# Side-chain changes in a minibinder for a Salinicoccus phage tail protein

The starting design was a helical minibinder of 74 residues, lying across the strands and loops of a phage tail protein from Salinicoccus.

Target sequence, possibly a single domain: MANNYAVMVQPANSTLGAEGLVVGDLTEGGHTITNEIVDKIRGGKTDRDYGAHAEEVTFTANRVEDDEGQEALDEVIRNKEQIKVWLVDKRVKKVTIGDAVEEVDGHDAIFGYSVVSEISKSFDDEEDTIEHTLAIKVETAKGTLPKLPESVLNPSTAAVDFEAPGEYTGSLEERANA

Starting binder sequence: MSREEAEEFFREAIRELREGKADDEELEEFFDGGFSDDDFVALIRDYQETDDEEEQMLVAQLFMAYQQYRQRRQ

Here is the predicted structure of the unmutated complex.
Amino acid sequence: MANNYAVMVQPANSTLGAEGLVVGDLTEGGHTITNEIVDKIRGGKTDRDYGAHAEEVTFTANRVEDDEGQEALDEVIRNKEQIKVWLVDKRVKKVTIGDAVEEVDGHDAIFGYSVVSEISKSFDDEEDTIEHTLAIKVETAKGTLPKLPESVLNPSTAAVDFEAPGEYTGSLEERANA
Amino acid sequence: MSREEAEEFFREAIRELREGKADDEELEEFFDGGFSDDDFVALIRDYQETDDEEEQMLVAQLFMAYQQYRQRRQ
Repeated sequence: MANNYAVMVQPANSTLGAEGLVVGDLTEGGHTITNEIVDKIRGGKTDRDYGAHAEEVTFTANRVEDDEGQEALDEVIRNKEQIKVWLVDKRVKKVTIGDAVEEVDGHDAIFGYSVVSEISKSFDDEEDTIEHTLAIKVETAKGTLPKLPESVLNPSTAAVDFEAPGEYTGSLEERANA
Repeated sequence: MSREEAEEFFREAIRELREGKADDEELEEFFDGGFSDDDFVALIRDYQETDDEEEQMLVAQLFMAYQQYRQRRQ
């Protein structure tokens, strides 16, 4: 996973109070901002200006069965629905919220509404990965979030317990706490 | 709205989220009650002192709802 960032998503049709869903087992991610550059000729000279603005968020995760974030992305691309995305800097620091004077512990984040343009599964003998491409609607906004628990930012898949001979522990997923 | 009134509304909103009873109409009514950014920061600080992961998650959840509410109203 990217060592400083988490991806949190929420289908756009969720209620206001719905939880954000952190995408499990991220290995990499990125945020690309692109402007077209428009050439104009004035008096025999080239002038340059900004054209269309576009933003894209991409991230790759190892496949995790029953991961709510991965499942939400798969569902919205299939249903052609919009999804909200946060790129969350996991480092806790003092941040300001809106126009408030005093600081709290929190995270810097980048937020946007998006459509999922591509989900690409790749697998080989060593890995089973899912690459996501989210096209941002209009533009992202920079902001902050209050501190999130480490367990939320780094969801565990399961704890592996040592078993004595003759014991059964089941699958890792069966032993994970909800 | 007074700080004490904001605290009461905030705790009620957190209780509703914890119980799974908060819907859009109720959250919008809470936010229409006049929370300011300063009121929110004060309340967030109070919850950060508890070191309770469930409360930290609920506070963040409420804050994300507040941000989205504000965006809807511009």

Binder helices 1 and 2 met the target loop around Leu16, while helix 3 followed the target from Ile97 to Asp105. Helix 4 covered target Met8, Trp86 and the stretch around Pro146 and Pro149.

All structures and outcomes here are a model's predictions, plausible but untested by experiment. Each variant was compared with the parent, the best design up to that point.

## E28S + Q67L

Binder Glu28 grazed target Leu16, and Gln67 lay at the edge of target Thr144 and Leu145. The variant was inferior by the score. Ser28 stayed near Leu16, while Leu67 only brushed Thr144. Such marginal contacts did not explain the decline.

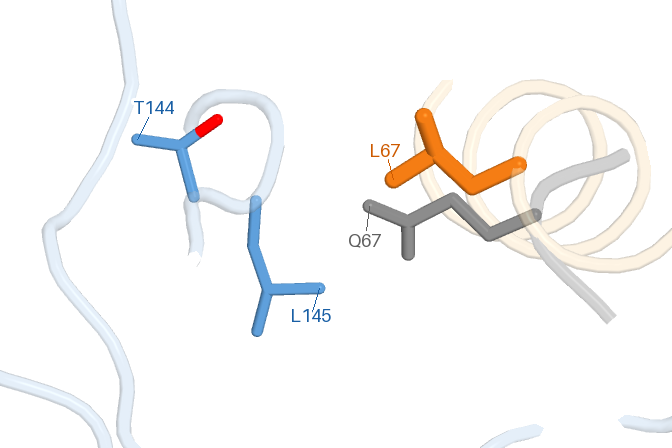
Q67L beside target Thr144 and Leu145, with the old side chain gray, the new one orange and target residues blue. Each close-up shows one of several predicted models, with close polar atoms joined by dashes; a bond that most other predictions lack is treated as absent in the text.

## L17A + Q61N

Binder Leu17 rested on target Gly17, and Gln61 hydrogen-bonded to that glycine's backbone while touching target Ala18 and Glu19. By the score, this pair proved inferior. Ala17 hardly reached the loop, and Asn61 bonded to the backbone of target Gly20 instead. Either shortening may have loosened the fit around Gly17.

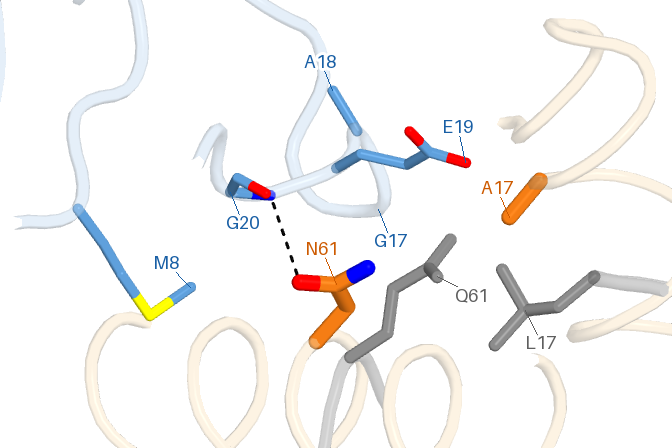
Q61N and L17A with target Met8 and Gly17 through Gly20.

## Q48F + Q61G

Binder Gln48 and Gln61 hydrogen-bonded to the target backbone at Asp105 and Gly17, respectively. Replacing both gave a far inferior score. The binder could not be placed reliably, so no new contacts could be read. Neither replacement has a side chain that can form those bonds, a possible cause.

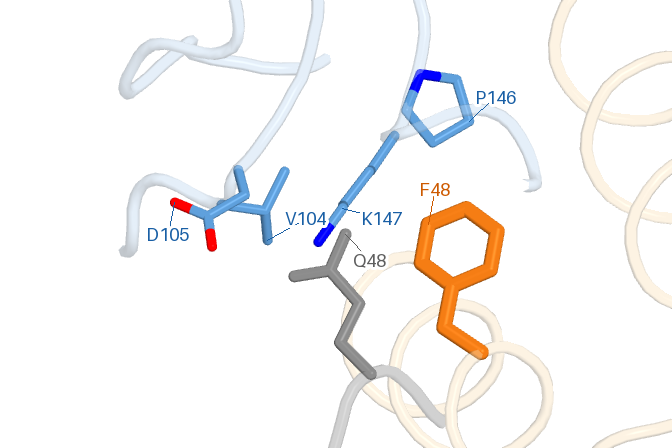
Q48F with target Val104, Asp105, Pro146 and Lys147.

## D24H + R72N

Binder Asp24 lay against target Thr15 and Leu16, bonding to the Leu16 backbone, while Arg72 skimmed the same leucine. The result was inferior by the score. His24 kept the bond but lost Thr15, and Asn72 made no lasting contact. The ring may have suited this loop less well, though the changes were not separated.

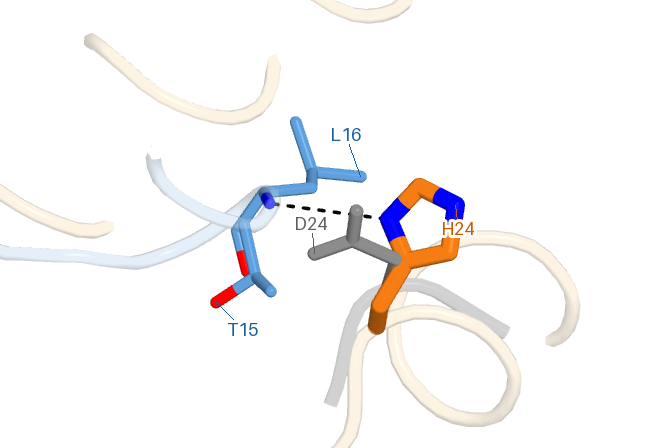
D24H beside target Thr15 and Leu16.

## D24H + Q48N

Binder Asp24, on target Thr15 and Leu16, was changed together with Gln48, which bonded to the backbone of target Asp105. This variant scored as far inferior. His24 touched the loop without a hydrogen bond, and Asn48 scarcely reached Asp105. Losing backbone bonds at separate sites probably mattered, with asparagine apparently too short to replace glutamine.

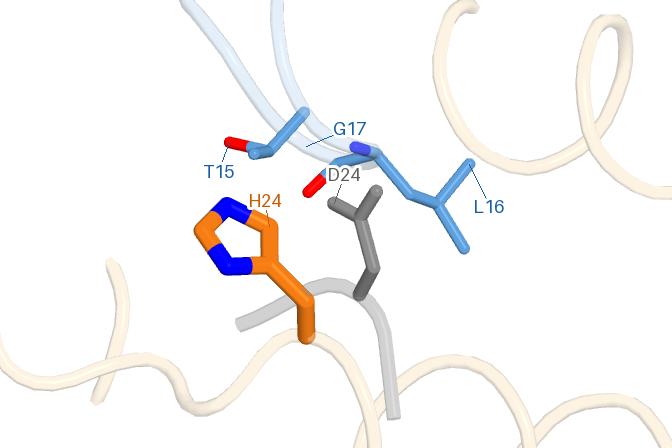
D24H with target Thr15, Leu16 and Gly17.

## R45K + E53D

Binder Arg45 formed a salt bridge with target Glu102, while Glu53 touched target Pro149 and bonded to Ser151. The score was essentially unchanged, and the parent stayed. Lys45 preserved the bridge, and Asp53 kept Pro149 but lost the serine bond. Conserving both charges may have been enough.

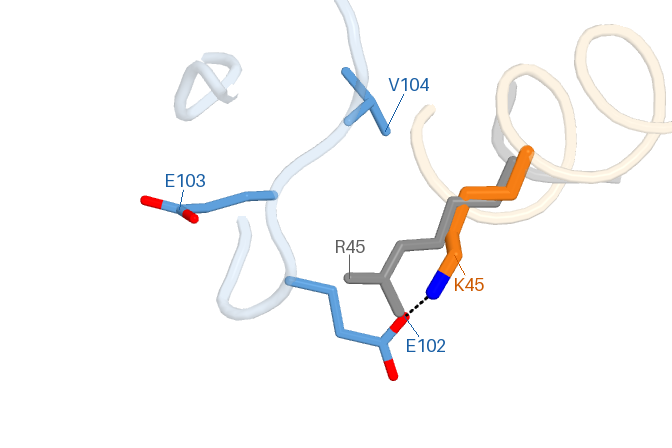
R45K beside target Glu102, Glu103 and Val104.

## V41A + Q56Y

Binder Val41 nestled among target Ile97, Ala100, Glu102 and Val104, and Gln56 leaned on target Pro149. The score marked the variant as inferior. Ala41 made only faint contact, while Tyr56 gained a backbone bond to target Lys147. Lost valine packing plausibly outweighed that gain, although the bulky tyrosine could also have contributed.

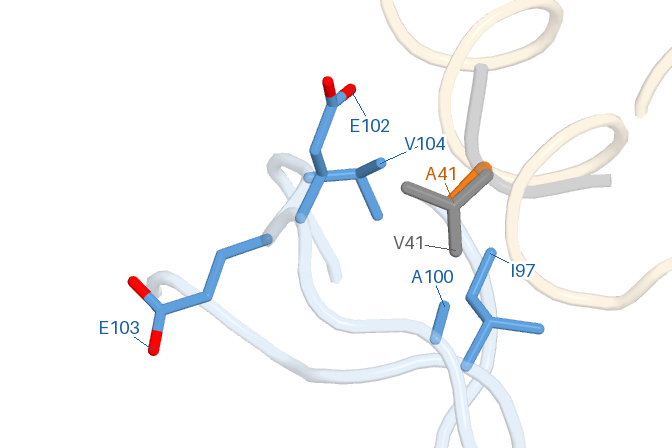
V41A among target Ile97, Ala100, Glu102 and Val104.

## Q68E + Q71R

Binder Gln68 hydrogen-bonded to target Lys84, and Gln71 just reached target Phe111 and Tyr113. This variant was superior by the score and became the parent. Glu68 formed a salt bridge with Lys84, bonded to Tyr113 and touched target Leu16. Arg71 lay against both aromatic rings and also bonded to Tyr113. Charge pairing and arginine's longer reach may both have helped.

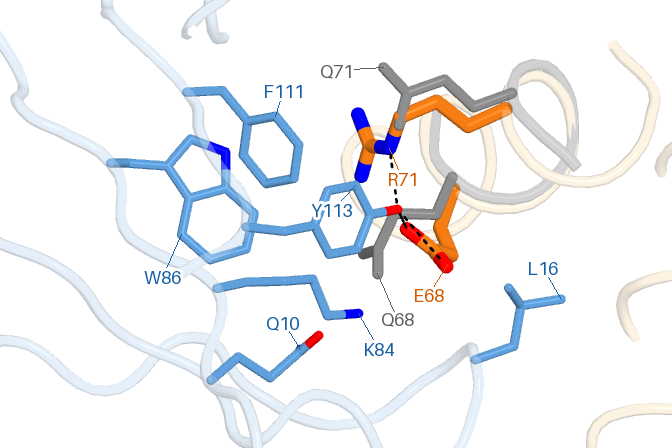
Q68E and Q71R with target Leu16, Lys84, Phe111 and Tyr113.

## Q56S + A60V

Binder Gln56 sat on target Pro149, while Ala60 made only glancing contact with target Pro146 and Leu148. The pair earned a superior score and was carried forward into the parent. Ser56 retained Pro149, and Val60 fitted against Pro146 and Leu148, probably filling a nonpolar gap. Binder Arg45 and Glu53 also gained bonds to the target backbone, so the benefit may have been distributed.

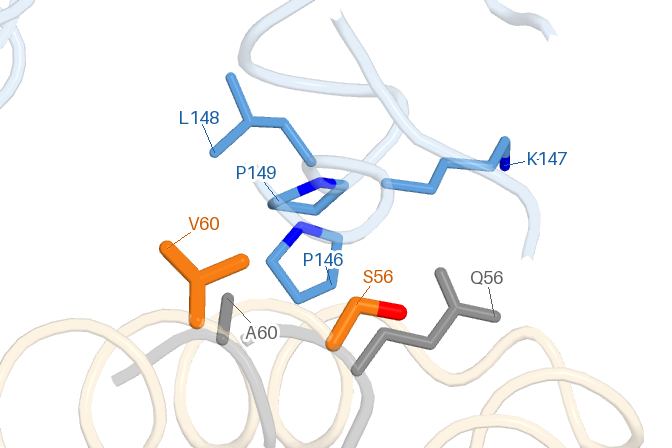
A60V and Q56S along target Pro146 through Pro149.

## E53D + F63A

Binder Glu53 now bonded to target Glu150 and Ser151, and Phe63 covered target Ile97, Leu145 and Pro146. The variant scored about level with the parent, which was retained. Asp53 kept the hydrogen bonds, whereas Ala63 touched only Pro146. New contacts elsewhere, including a bond from binder Asp38 to the target Glu102 backbone, may have offset the missing ring.

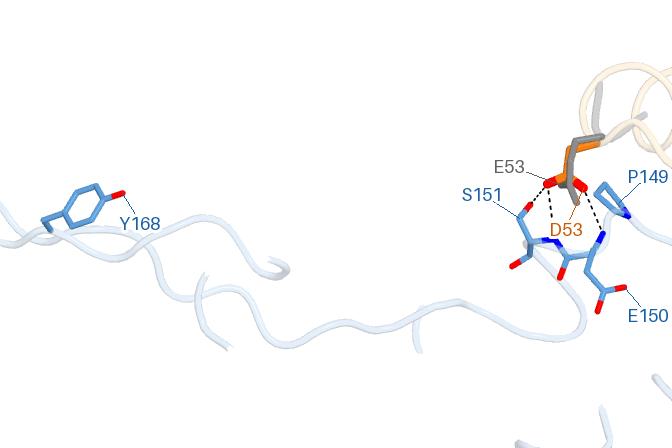
E53D beside target Pro149, Glu150 and Ser151.

## D37N + E53L

Binder Asp37 bonded to the backbone of target Asp99 despite their like charges, and Glu53 bonded to target Glu150 and Ser151. Together the changes were inferior by the score. Asn37 removed the repulsion and still bonded to Asp99, but Leu53 made no hydrogen bonds. A likely cost was the loss of an acid at the start of the target helix, where backbone amides are exposed.

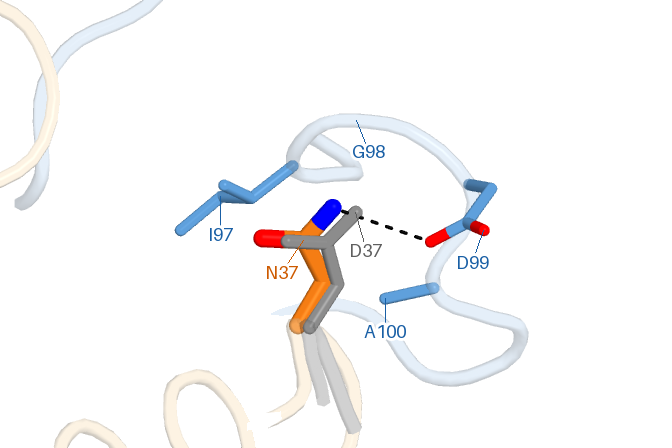
D37N beside target Ile97 through Ala100.

## F31W + R45K

Binder Phe31 touched target Leu16, while Arg45 paired with target Glu102 and bonded to the Glu103 backbone. An inferior score followed. Trp31 only grazed Leu16, and Lys45 kept the salt bridge without the backbone bond. Binder Gln61 also lost its bond to target Gly17. Since lysine had been tolerated earlier, the larger ring was the likelier cause, though the parent had changed in between.

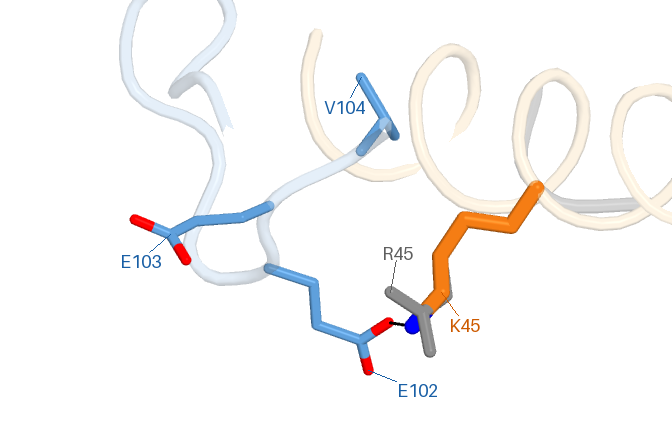
R45K with target Glu102, Glu103 and Val104.

## L27S + D37F

Binder Leu27 pressed against target Leu16, and Asp37 met the target loop from Gly98 to Ala100. By the score, the variant was far inferior. Ser27 nearly lost Leu16, and binder Asp24 no longer rested on that loop. Phe37 reached target Ile97 but gave up the Asp99 backbone bond. Extra nonpolar contact apparently could not repay these losses.

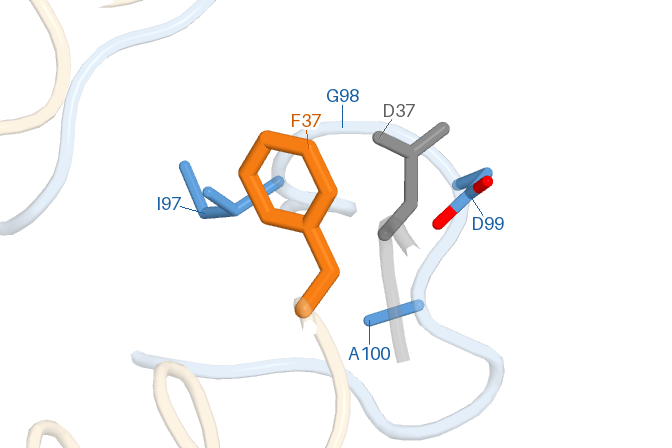
D37F with target Ile97, Gly98, Asp99 and Ala100.

## D38Q + M64I

Binder Asp38 bonded to the backbone of target Val101, and Met64 contacted target Met8, Trp86 and Leu145. The score hardly moved, so neither change was kept. Gln38 preserved the bond and added another to target Glu102, while Ile64 held Met8 and Trp86 without Leu145. Both positions seemed to tolerate replacements that did similar work.

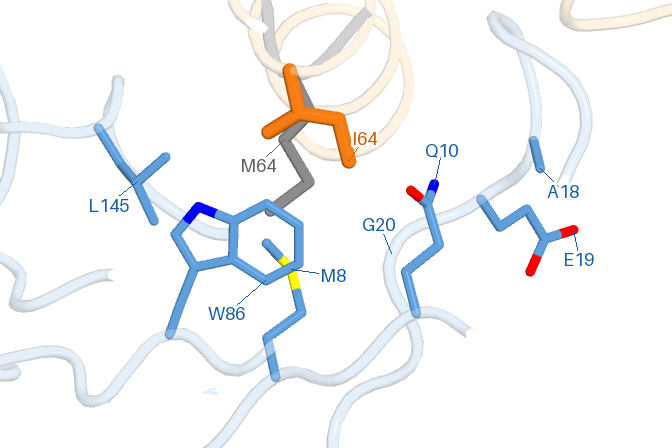
M64I among target Met8, Trp86 and Leu145.

## E28D + F63M

Binder Glu28 lay at the fringe of target Leu16, and Phe63 spanned target Ile97, Leu145 and Pro146. This combination came out inferior by the score. Asp28 remained peripheral, Met63 lost Leu145, and binder Gln61 lost its contacts with target Gly17 and Ala18. Because alanine had been tolerated at position 63, the disturbed loop seemed a better explanation than ring loss alone.

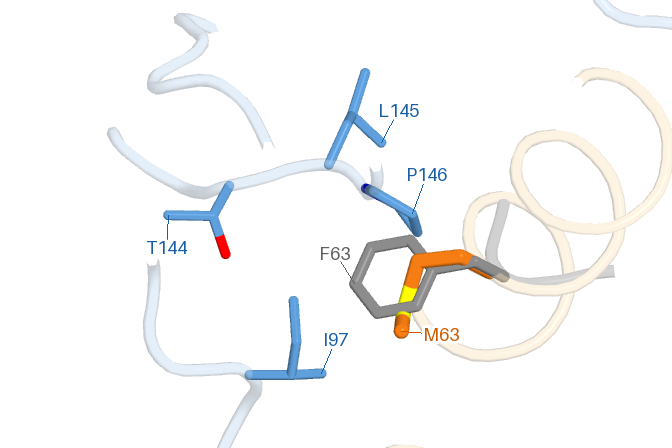
F63M beside target Ile97, Leu145 and Pro146.

## V60N + E68I

Binder Val60 sat against target Pro146 and Leu148, while Glu68 engaged target Lys84 and Tyr113. The variant was inferior to the parent by the score. Asn60 kept its packing and added backbone bonds. Ile68 touched target Leu16, Lys84 and Trp86, but the salt bridge vanished, as did the Tyr113 bonds from binder positions 68 and 71. Losing that network probably hurt, and burying a polar asparagine may have too.

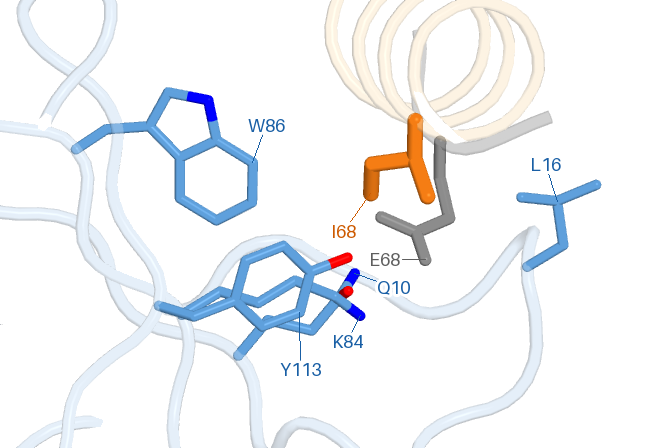
E68I with target Leu16, Lys84, Trp86 and Tyr113.

## The final design and what the target favors

The best design carried Q56S + A60V + Q68E + Q71R. It was far superior to the start by the score, with a confidently predicted interface.

Final binder sequence: MSREEAEEFFREAIRELREGKADDEELEEFFDGGFSDDDFVALIRDYQETDDEEESMLVVQLFMAYQEYRRRRQ

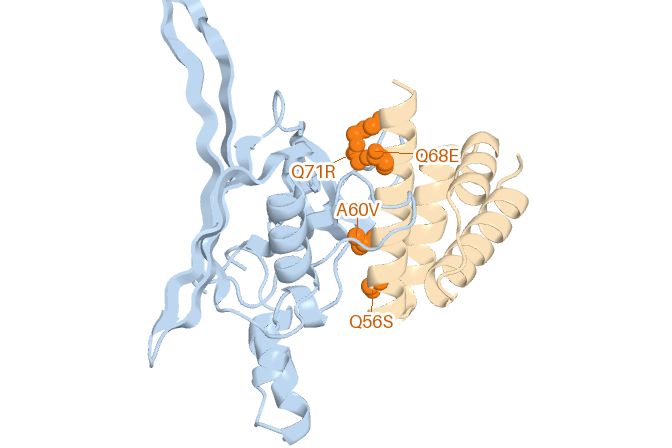
The final complex, with the target pale blue, the binder pale orange and side chains that differ from the start as orange spheres.

On binder helix 4, the predictions favored an acid at 68 facing target Lys84, arginine at 71 against target Phe111 and Tyr113, and valine at 60 against target Pro146 and Leu148, alongside a small serine at 56. These gains came in pairs, so individual contributions remained uncertain.

They also favored keeping nonpolar binder Leu17, Leu27 and Phe31 around the target's Leu16 loop, and Val41 beside target Ile97 and Val104. Binder Asp24, Gln48 and Gln61 supplied hydrogen bonds to the target backbone, supported by a positive side chain at 45 and an acid at 53. Binder positions 38, 63 and 64 showed some latitude.

Judging from the paired changes, the predictions disfavored shortening the backbone-binding glutamines, shrinking Leu27 or Val41, adding bulk beside target Leu16, and replacing the acids at 53 or 68 with hydrophobic residues.